# Mutating a nanobody against an Ada metal-binding domain protein

The target was a bacterial Ada DNA repair metal-binding domain-containing protein.

Target sequence: MSKAWRLVGADGNSYDSDRPGALGGHRRSRIYGRLDCRAALQAIARGGYVKNRVFFLNQTDARAAGYRPCAVCLPQDYARWKMQQDQAAASR

Starting nanobody, numbered sequentially along the chain: QLQLVESGGGLVQAGGSMRLSCAASGSIDIKNMGWHRQAPGKQRELVAAILSGGTYYDDSVKGRFTISRDNTKNTVYLQMNSLKVEDTAVYYCARYNLHRGEFDYWGQGTQVTVSS

Folding the sequences together gives this model.
Amino acid sequence: MSKAWRLVGADGNSYDSDRPGALGGHRRSRIYGRLDCRAALQAIARGGYVKNRVFFLNQTDARAAGYRPCAVCLPQDYARWKMQQDQAAASR
Amino acid sequence: QLQLVESGGGLVQAGGSMRLSCAASGSIDIKNMGWHRQAPGKQRELVAAILSGGTYYDDSVKGRFTISRDNTKNTVYLQMNSLKVEDTAVYYCARYNLHRGEFDYWGQGTQVTVSS
């Protein structure tokens, strides 16, 4: 039997994967980032973050599920996301 | 088997220094490790961690404690300076599992006692 990892898919629903997630996220803030992000570890050390911790297979799934990149550990992805948000607001 | 073994604890006077060691046996990867402590009557707390993405220190030990690792000895260290009576606890090393977001291997602990 392969090990199961609970991930969040592109539709925002949880599923069991035979591969671990490559990214971590926070269900409430809707931010995703690197698994080794120091800001995430700080939150985990304080205990409350674990209940809201989610994992994604890749950035495509995280973005489709409505999460944005962490500005701290994924700054280039965040800058691209922010520019897209600003452009969408301007075309209203 | 796969084990983490802490050593270096003992009795030390306030203001003194002590270095804890955590030797990993077998194929335990030490890239992502933490030191926790548990004082009598308190919850276990993360004191310091060393990850591939950086280091973390609890505010109560920042500037006094330094975590480091030596990959050639498969060992992680906690250098503790300017020790206070409040640092008295059992100190545990543990491996952080990035993919599960939790510490999954724990040592047996080493007692640190700081006397005034």
């Amino acid at each position: 039997m392969s090990k199961a990892w609970r991930l969040v898919g592109a539709d925002g629903n949880s599923y069991d994967s035979d591969r671990p997630g490559a990214l971590g996220g926070h269900r409430r803030s809707r931010i995703y980032g690197r698994l080794d992000c120091r800001a995430a570890l700080q939150a985990i050390a304080r205990g409350g973050y674990v209940k809201n911790r989610v994992f994604f297979l890749n950035q495509t799934d995280a973005r489709a599920a409505g999460y944005r990149p962490c500005a701290v550990c994924l700054p280039q992805d965040y800058a691209r996301w922010k520019m897209q948000q600003d452009q969408a607001a301007a075309s209203r | 088997q796969l084990q983490l073994v802490e050593s270096g604890g003992g009795l030390v006077q306030a203001g003194g220094s002590m270095r804890l060691s955590c030797a990993a046996s077998g194929s335990i990867d030490i890239k992502n490790m933490g030191w926790h402590r548990q004082a009598p009557g308190k919850q276990r707390e993360l004191v310091a961690a060393i990850l591939s993405g950086g280091t973390y220190y609890d505010d109560s030990v920042k500037g006094r404690f330094t975590i480091s690792r030596d990959n050639t000895k498969n060992t992680v260290y906690l250098q503790m300076n300017s020790l206070k009576v409040e640092d008295t606890a059992v100190y545990y090393c543990a491996r952080y599992n990035l993919h599960r977001g939790e510490f999954d291997y724990w040592g047996q602990g080493t007692q640190v006692t700081v006397s005034s």

All structures and changes in binding were computed, and none was checked by experiment.

## Round 1: Y96E

Replacing Tyr96 in the nanobody's CDR3 with glutamate was predicted to diminish binding greatly. The tyrosine had rested against target Leu41, whereas the mutant could not be placed reliably on the target. Putting a charge beside a hydrophobic side chain was a plausible cause, and the starting design remained the parent sequence.

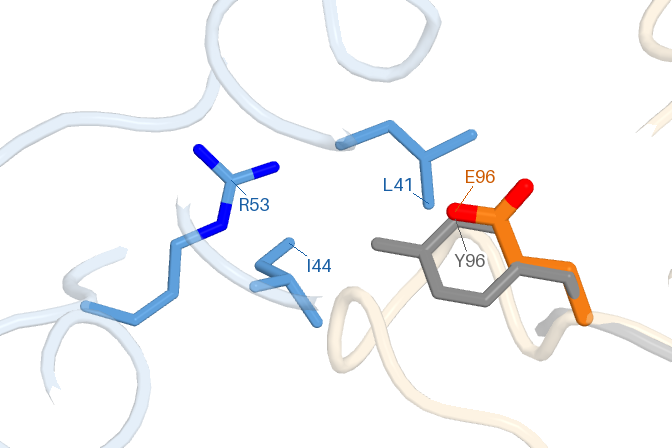
Y96E laid onto the earlier pose, with the old side chain gray, the new one orange, and target Leu41, Ile44 and Arg53 blue. Throughout, dashed lines are the polar contacts of just the one model drawn; the description keeps to bonds found in a majority of the models.

## Round 2: G54W

Tryptophan in place of Gly54 in CDR2 was predicted to boost binding greatly. Glycine had made no consistent contact, but the indole lay against Arg38 in a target helix. Aromatic rings pair well with arginine, and the added contact probably explained the gain. G54W entered the parent sequence.

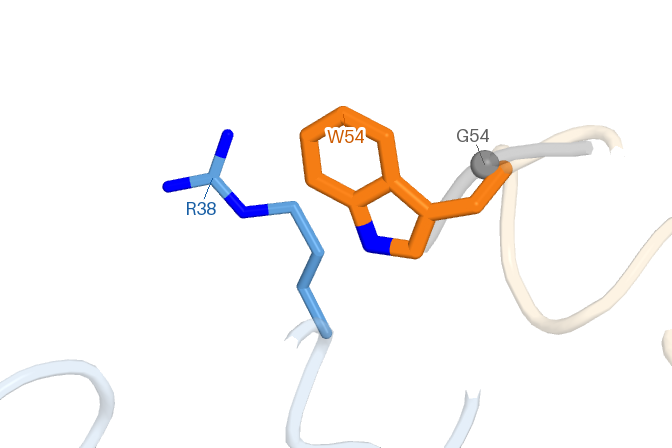
G54W beside target Arg38, with the old binder laid onto the new pose.

## Round 3: R100Y

The CDR3 mutation R100Y ranked lower than the parent sequence and was dropped. Arg100 had lain against target Trp5 and hydrogen-bonded to the backbone of target Ala4. Tyrosine contacted target Lys3 and Trp5 and hydrogen-bonded to the latter, but these interactions apparently did not make up for the lost backbone bond or positive charge.

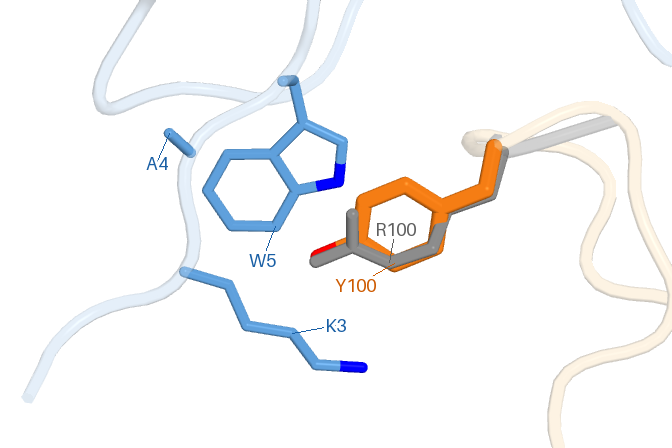
R100Y with target Lys3, Ala4 and Trp5.

## Round 4: S52L

With leucine replacing Ser52 in CDR2, predicted binding was sharply reduced, so serine stayed. It had only grazed target Asp36 and Leu41, while leucine pressed against both. More contact was no benefit here, perhaps because a bulky nonpolar group crowded the site and screened the aspartate from water.

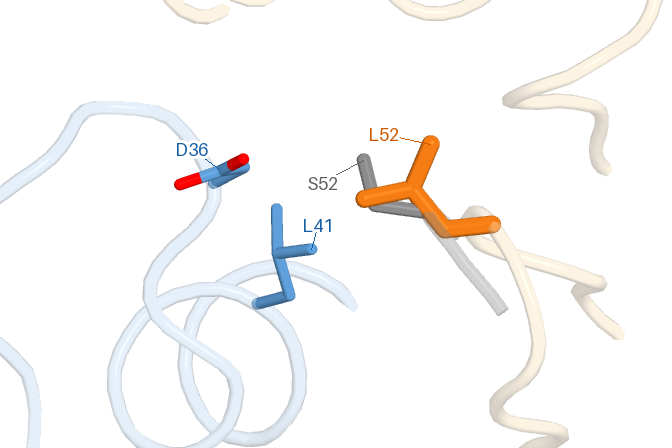
S52L with target Asp36 and Leu41.

## Round 5: W54E

Exchanging Trp54 in CDR2 for glutamate left predicted binding essentially unchanged. Glutamate also lay against target Arg38, and binder Thr55 gained a backbone hydrogen bond to target Gln42. This suggested that an opposite charge could suit the arginine about as well as a ring did. The parent sequence kept Trp54.

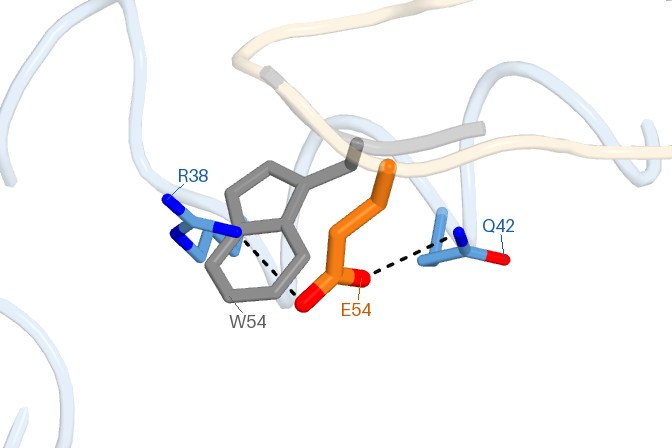
W54E with target Arg38 and Gln42.

## Round 6: L51T/W54S/L98P/R100Q

The combination L51T/W54S/L98P/R100Q, spanning CDR2 and CDR3, ranked far lower and was discarded. Thr51 traded contact with target Leu41 for a hydrogen bond to Asp36, and Ser54 lost target Arg38. Pro98 retained only target Leu35, while Gln100 lost target Ala4 and Trp5.

The pose also shifted: binder Tyr96 gained contacts with target Leu41 and the Leu35 backbone, while binder Tyr56 left target Ala45. No single mutation could be blamed.

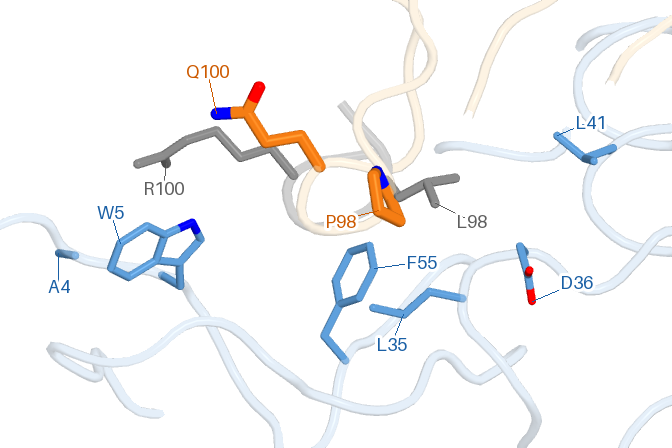
L98P and R100Q with target Ala4, Trp5, Leu35, Asp36, Leu41 and Phe55.

## Round 7: H99V

Valine in place of His99 in CDR3 was predicted to be damaging and was not retained. Histidine had reached target Trp5, Pro20 and Leu35. Valine kept the two loop contacts but lost Trp5, suggesting that a short, branched side chain filled this site less well.

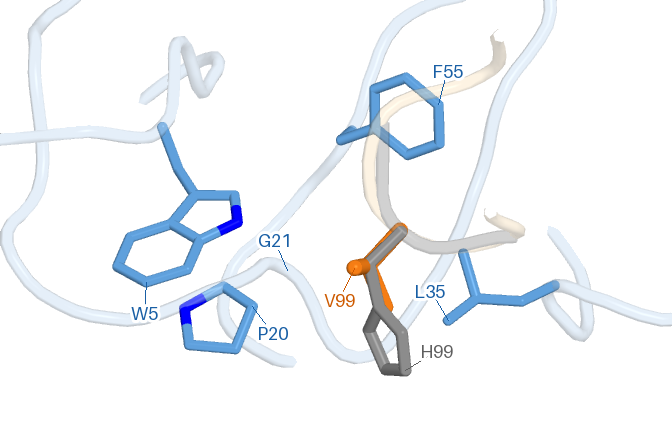
H99V with target Trp5, Pro20 and Leu35.

## Round 8: L98N

Changing Leu98 in CDR3 to asparagine reduced predicted binding. Leucine had touched target Leu35, Asp36 and Leu41. Asparagine kept only Leu35 of these, although it hydrogen-bonded to that residue's backbone and to target Arg53. Nonpolar contact seemed worth more than the new bonds, which must compete with water. Leu98 stayed.

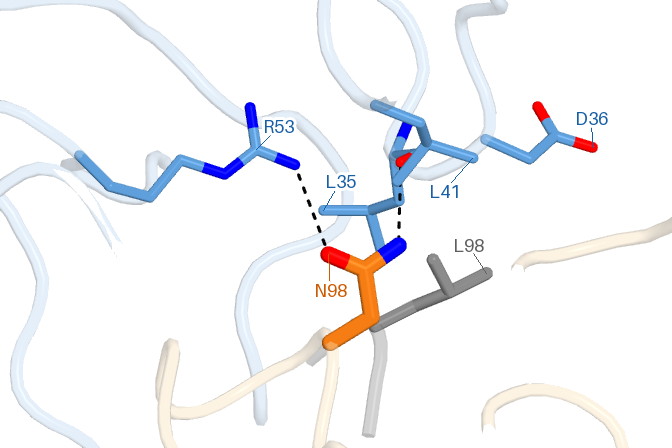
L98N with target Leu35, Asp36, Leu41 and Arg53.

## Round 9: Y56F

Removing the hydroxyl of Tyr56 in CDR2, by mutation to phenylalanine, was predicted to be advantageous. Tyrosine had contacted only target Ala45, whereas phenylalanine also met Leu41 and Gln42. The less polar ring presumably settled more fully against the helix. The parent sequence now carried G54W/Y56F.

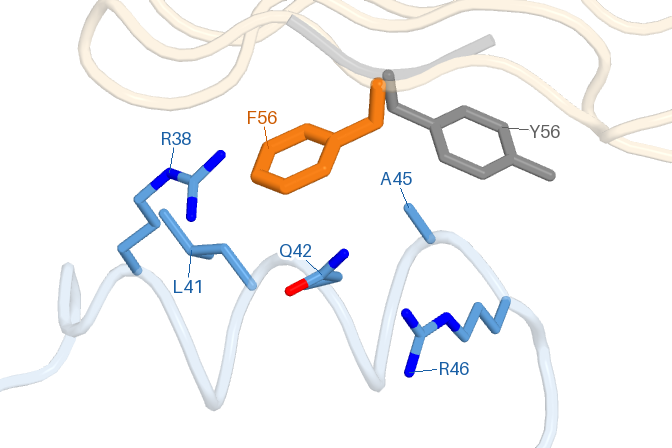
Y56F with target Leu41, Gln42 and Ala45.

## Round 10: W54Y/Y96F/H99F/R100Y

The aromatic set W54Y/Y96F/H99F/R100Y ranked lower and was set aside. Most target contacts survived: Tyr54 with Arg38, Phe96 with Ile44, Phe99 with Pro20 and Leu35, and Tyr100 with Trp5. The bond to the target Ala4 backbone disappeared, as it had with R100Y alone, though the other mutations may also have contributed.

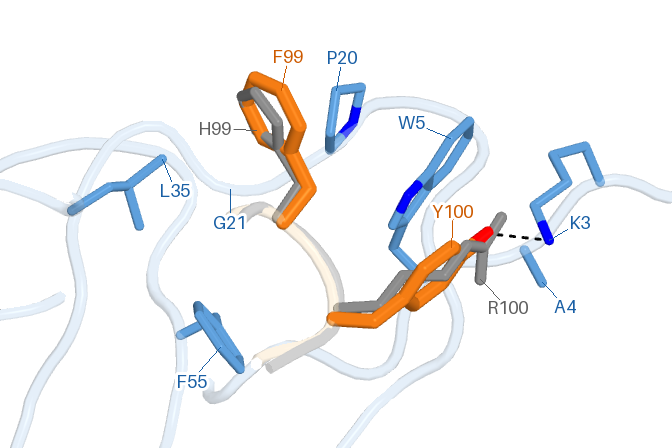
H99F and R100Y with target Ala4, Trp5, Pro20 and Leu35.

## Round 11: F56S

Serine in place of Phe56 made the nanobody less likely to bind, by the model. The ring had covered target Leu41, Gln42 and Ala45, but serine scarcely reached Ala45. This supported the value of a broad nonpolar surface at this CDR2 position, and Phe56 was kept.

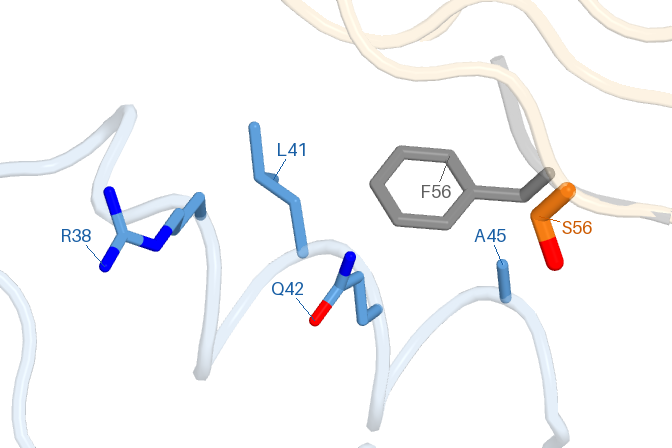
F56S with target Leu41, Gln42 and Ala45.

## Round 12: F56V/H99D/R100V/G101M

Together, F56V/H99D/R100V/G101M were predicted to be severely damaging and were rejected. In the parent sequence, Phe56 had met the target helix, His99 the target's Pro20 and Leu35, and Arg100 its Ala4 and Trp5, while Gly101 had brushed target Phe55. The variant yielded no dependable complex, so the loss could not be traced to particular contacts.

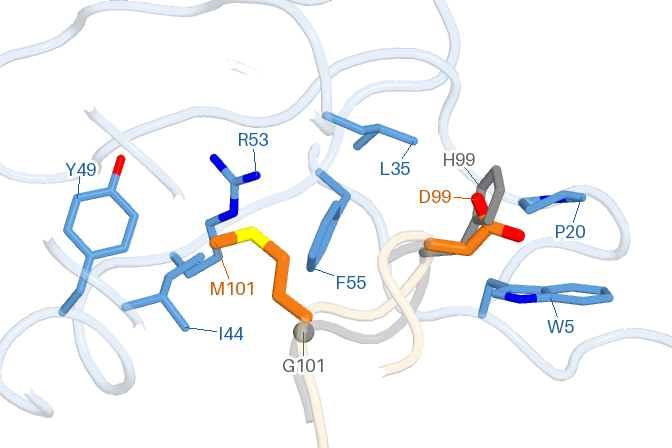
G101M and H99D laid onto the earlier pose, with target Trp5, Pro20, Leu35 and Phe55.

## Round 13: L51I/F56Y/Y96F/R100I

Predicted binding was greatly reduced by L51I/F56Y/Y96F/R100I, and the parent sequence stood. Ile51 still touched target Leu41, and Phe96 met target Leu41 instead of Ile44. Tyr56 kept only target Ala45, while Ile100 lost the bond to target Ala4 and most contact with Trp5.

Binder Ser52 and Trp54 gained hydrogen bonds to target Asp36, and Trp54 reached target Leu41. The losses at binder positions 56 and 100 may have outweighed these gains, but the effects could not be separated.

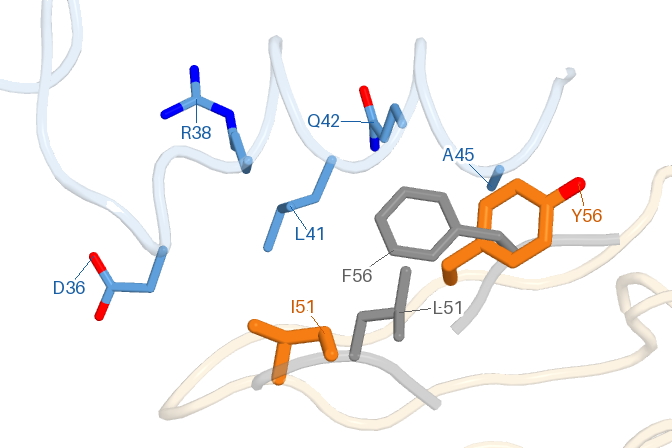
F56Y and L51I with target Asp36, Leu41, Gln42 and Ala45.

## Round 14: H99R

Arginine in place of His99 was predicted to be tolerated, ranking about level with the parent sequence. It preserved the contacts with target Pro20 and Leu35, added Trp5 and hydrogen-bonded to the Gly21 backbone. Its length may have helped it match histidine where valine had not, though the contacts did not explain the absence of a gain. His99 stayed.

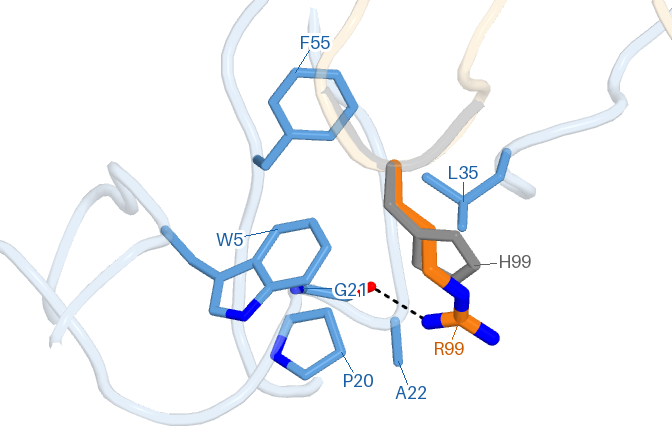
H99R with target Trp5, Pro20, Gly21 and Leu35.

## Round 15: L51Y

The CDR2 mutation L51Y was predicted to diminish binding and was not adopted. Both side chains touched target Leu41, but neighboring contacts changed. Binder Phe56 gave up target Leu41 and Gln42 to binder Trp54 and met target Arg46 instead. The larger residue may have displaced Phe56 from its preferred position.

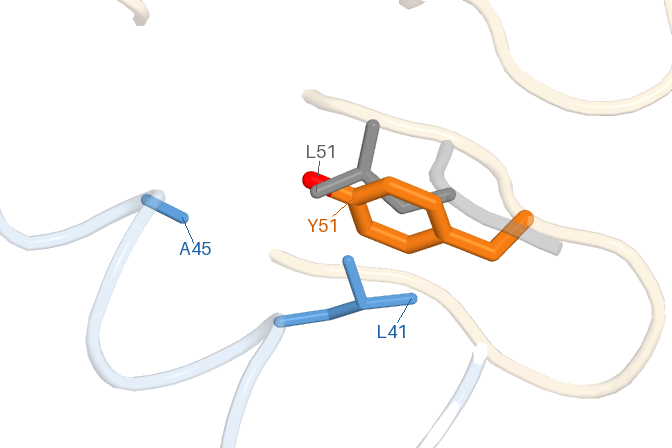
L51Y with target Leu41 and Ala45.

## Round 16: K31N/S52G/Y96F/L98I

With K31N/S52G/Y96F/L98I, predicted binding was improved, and all four mutations were kept. Position 31 in CDR1 made no consistent contact before or after, and Gly52, like serine, only skimmed target Asp36 and Leu41. Phe96 met target Leu41 as well as Ile44, and Ile98 met target Asp36 as well as Leu35. Binder Trp54 gained a hydrogen bond to the target Asp36 backbone.

A closer overall fit was a plausible explanation, but no one mutation could be credited. Y96F had also appeared in two lower-ranking combinations.

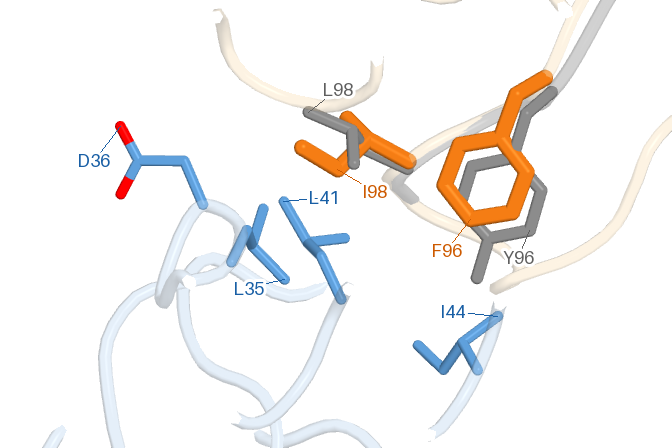
L98I and Y96F with target Leu35, Asp36, Leu41 and Ile44.

## The design carrying K31N/S52G/G54W/Y56F/Y96F/L98I

The best design came from round 16. It ranked far higher than the starting nanobody, and its interface was predicted with confidence.

Final sequence: QLQLVESGGGLVQAGGSMRLSCAASGSIDINNMGWHRQAPGKQRELVAAILGGWTFYDDSVKGRFTISRDNTKNTVYLQMNSLKVEDTAVYYCARFNIHRGEFDYWGQGTQVTVSS

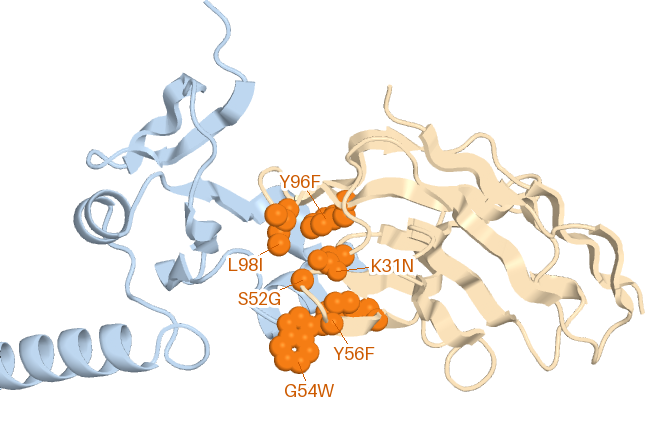
The final complex, with the target pale blue, the binder pale orange, and side chains that differ from the start as orange spheres.

## What the predictions favored

Along the target helix, the predictions favored mostly aromatic and aliphatic side chains. Binder Trp54 met Arg38, where glutamate served about equally well, and binder Phe56 spanned Arg38, Leu41, Gln42 and Ala45. Leucine at binder position 51 and an aromatic ring at 96 covered target Leu41, with the ring also reaching Ile44. Framework Leu46 touched target Ala45 but was never varied.

At the target's loops and neighboring strand, the preferred binder had a small residue at 52 and a branched nonpolar one at 98, near target Leu35 and Asp36. Histidine or arginine at 99 suited target Pro20 and Leu35, and arginine at 100 engaged target Trp5 and the Ala4 backbone.

In the binder, the predictions argued against leucine at 52 and glutamate at 96 most strongly, and also against tyrosine at 51 or 100, glycine at 54, tyrosine or serine at 56, asparagine at 98 and valine at 99. Extra contacts or hydrogen bonds alone did not ensure better predicted binding.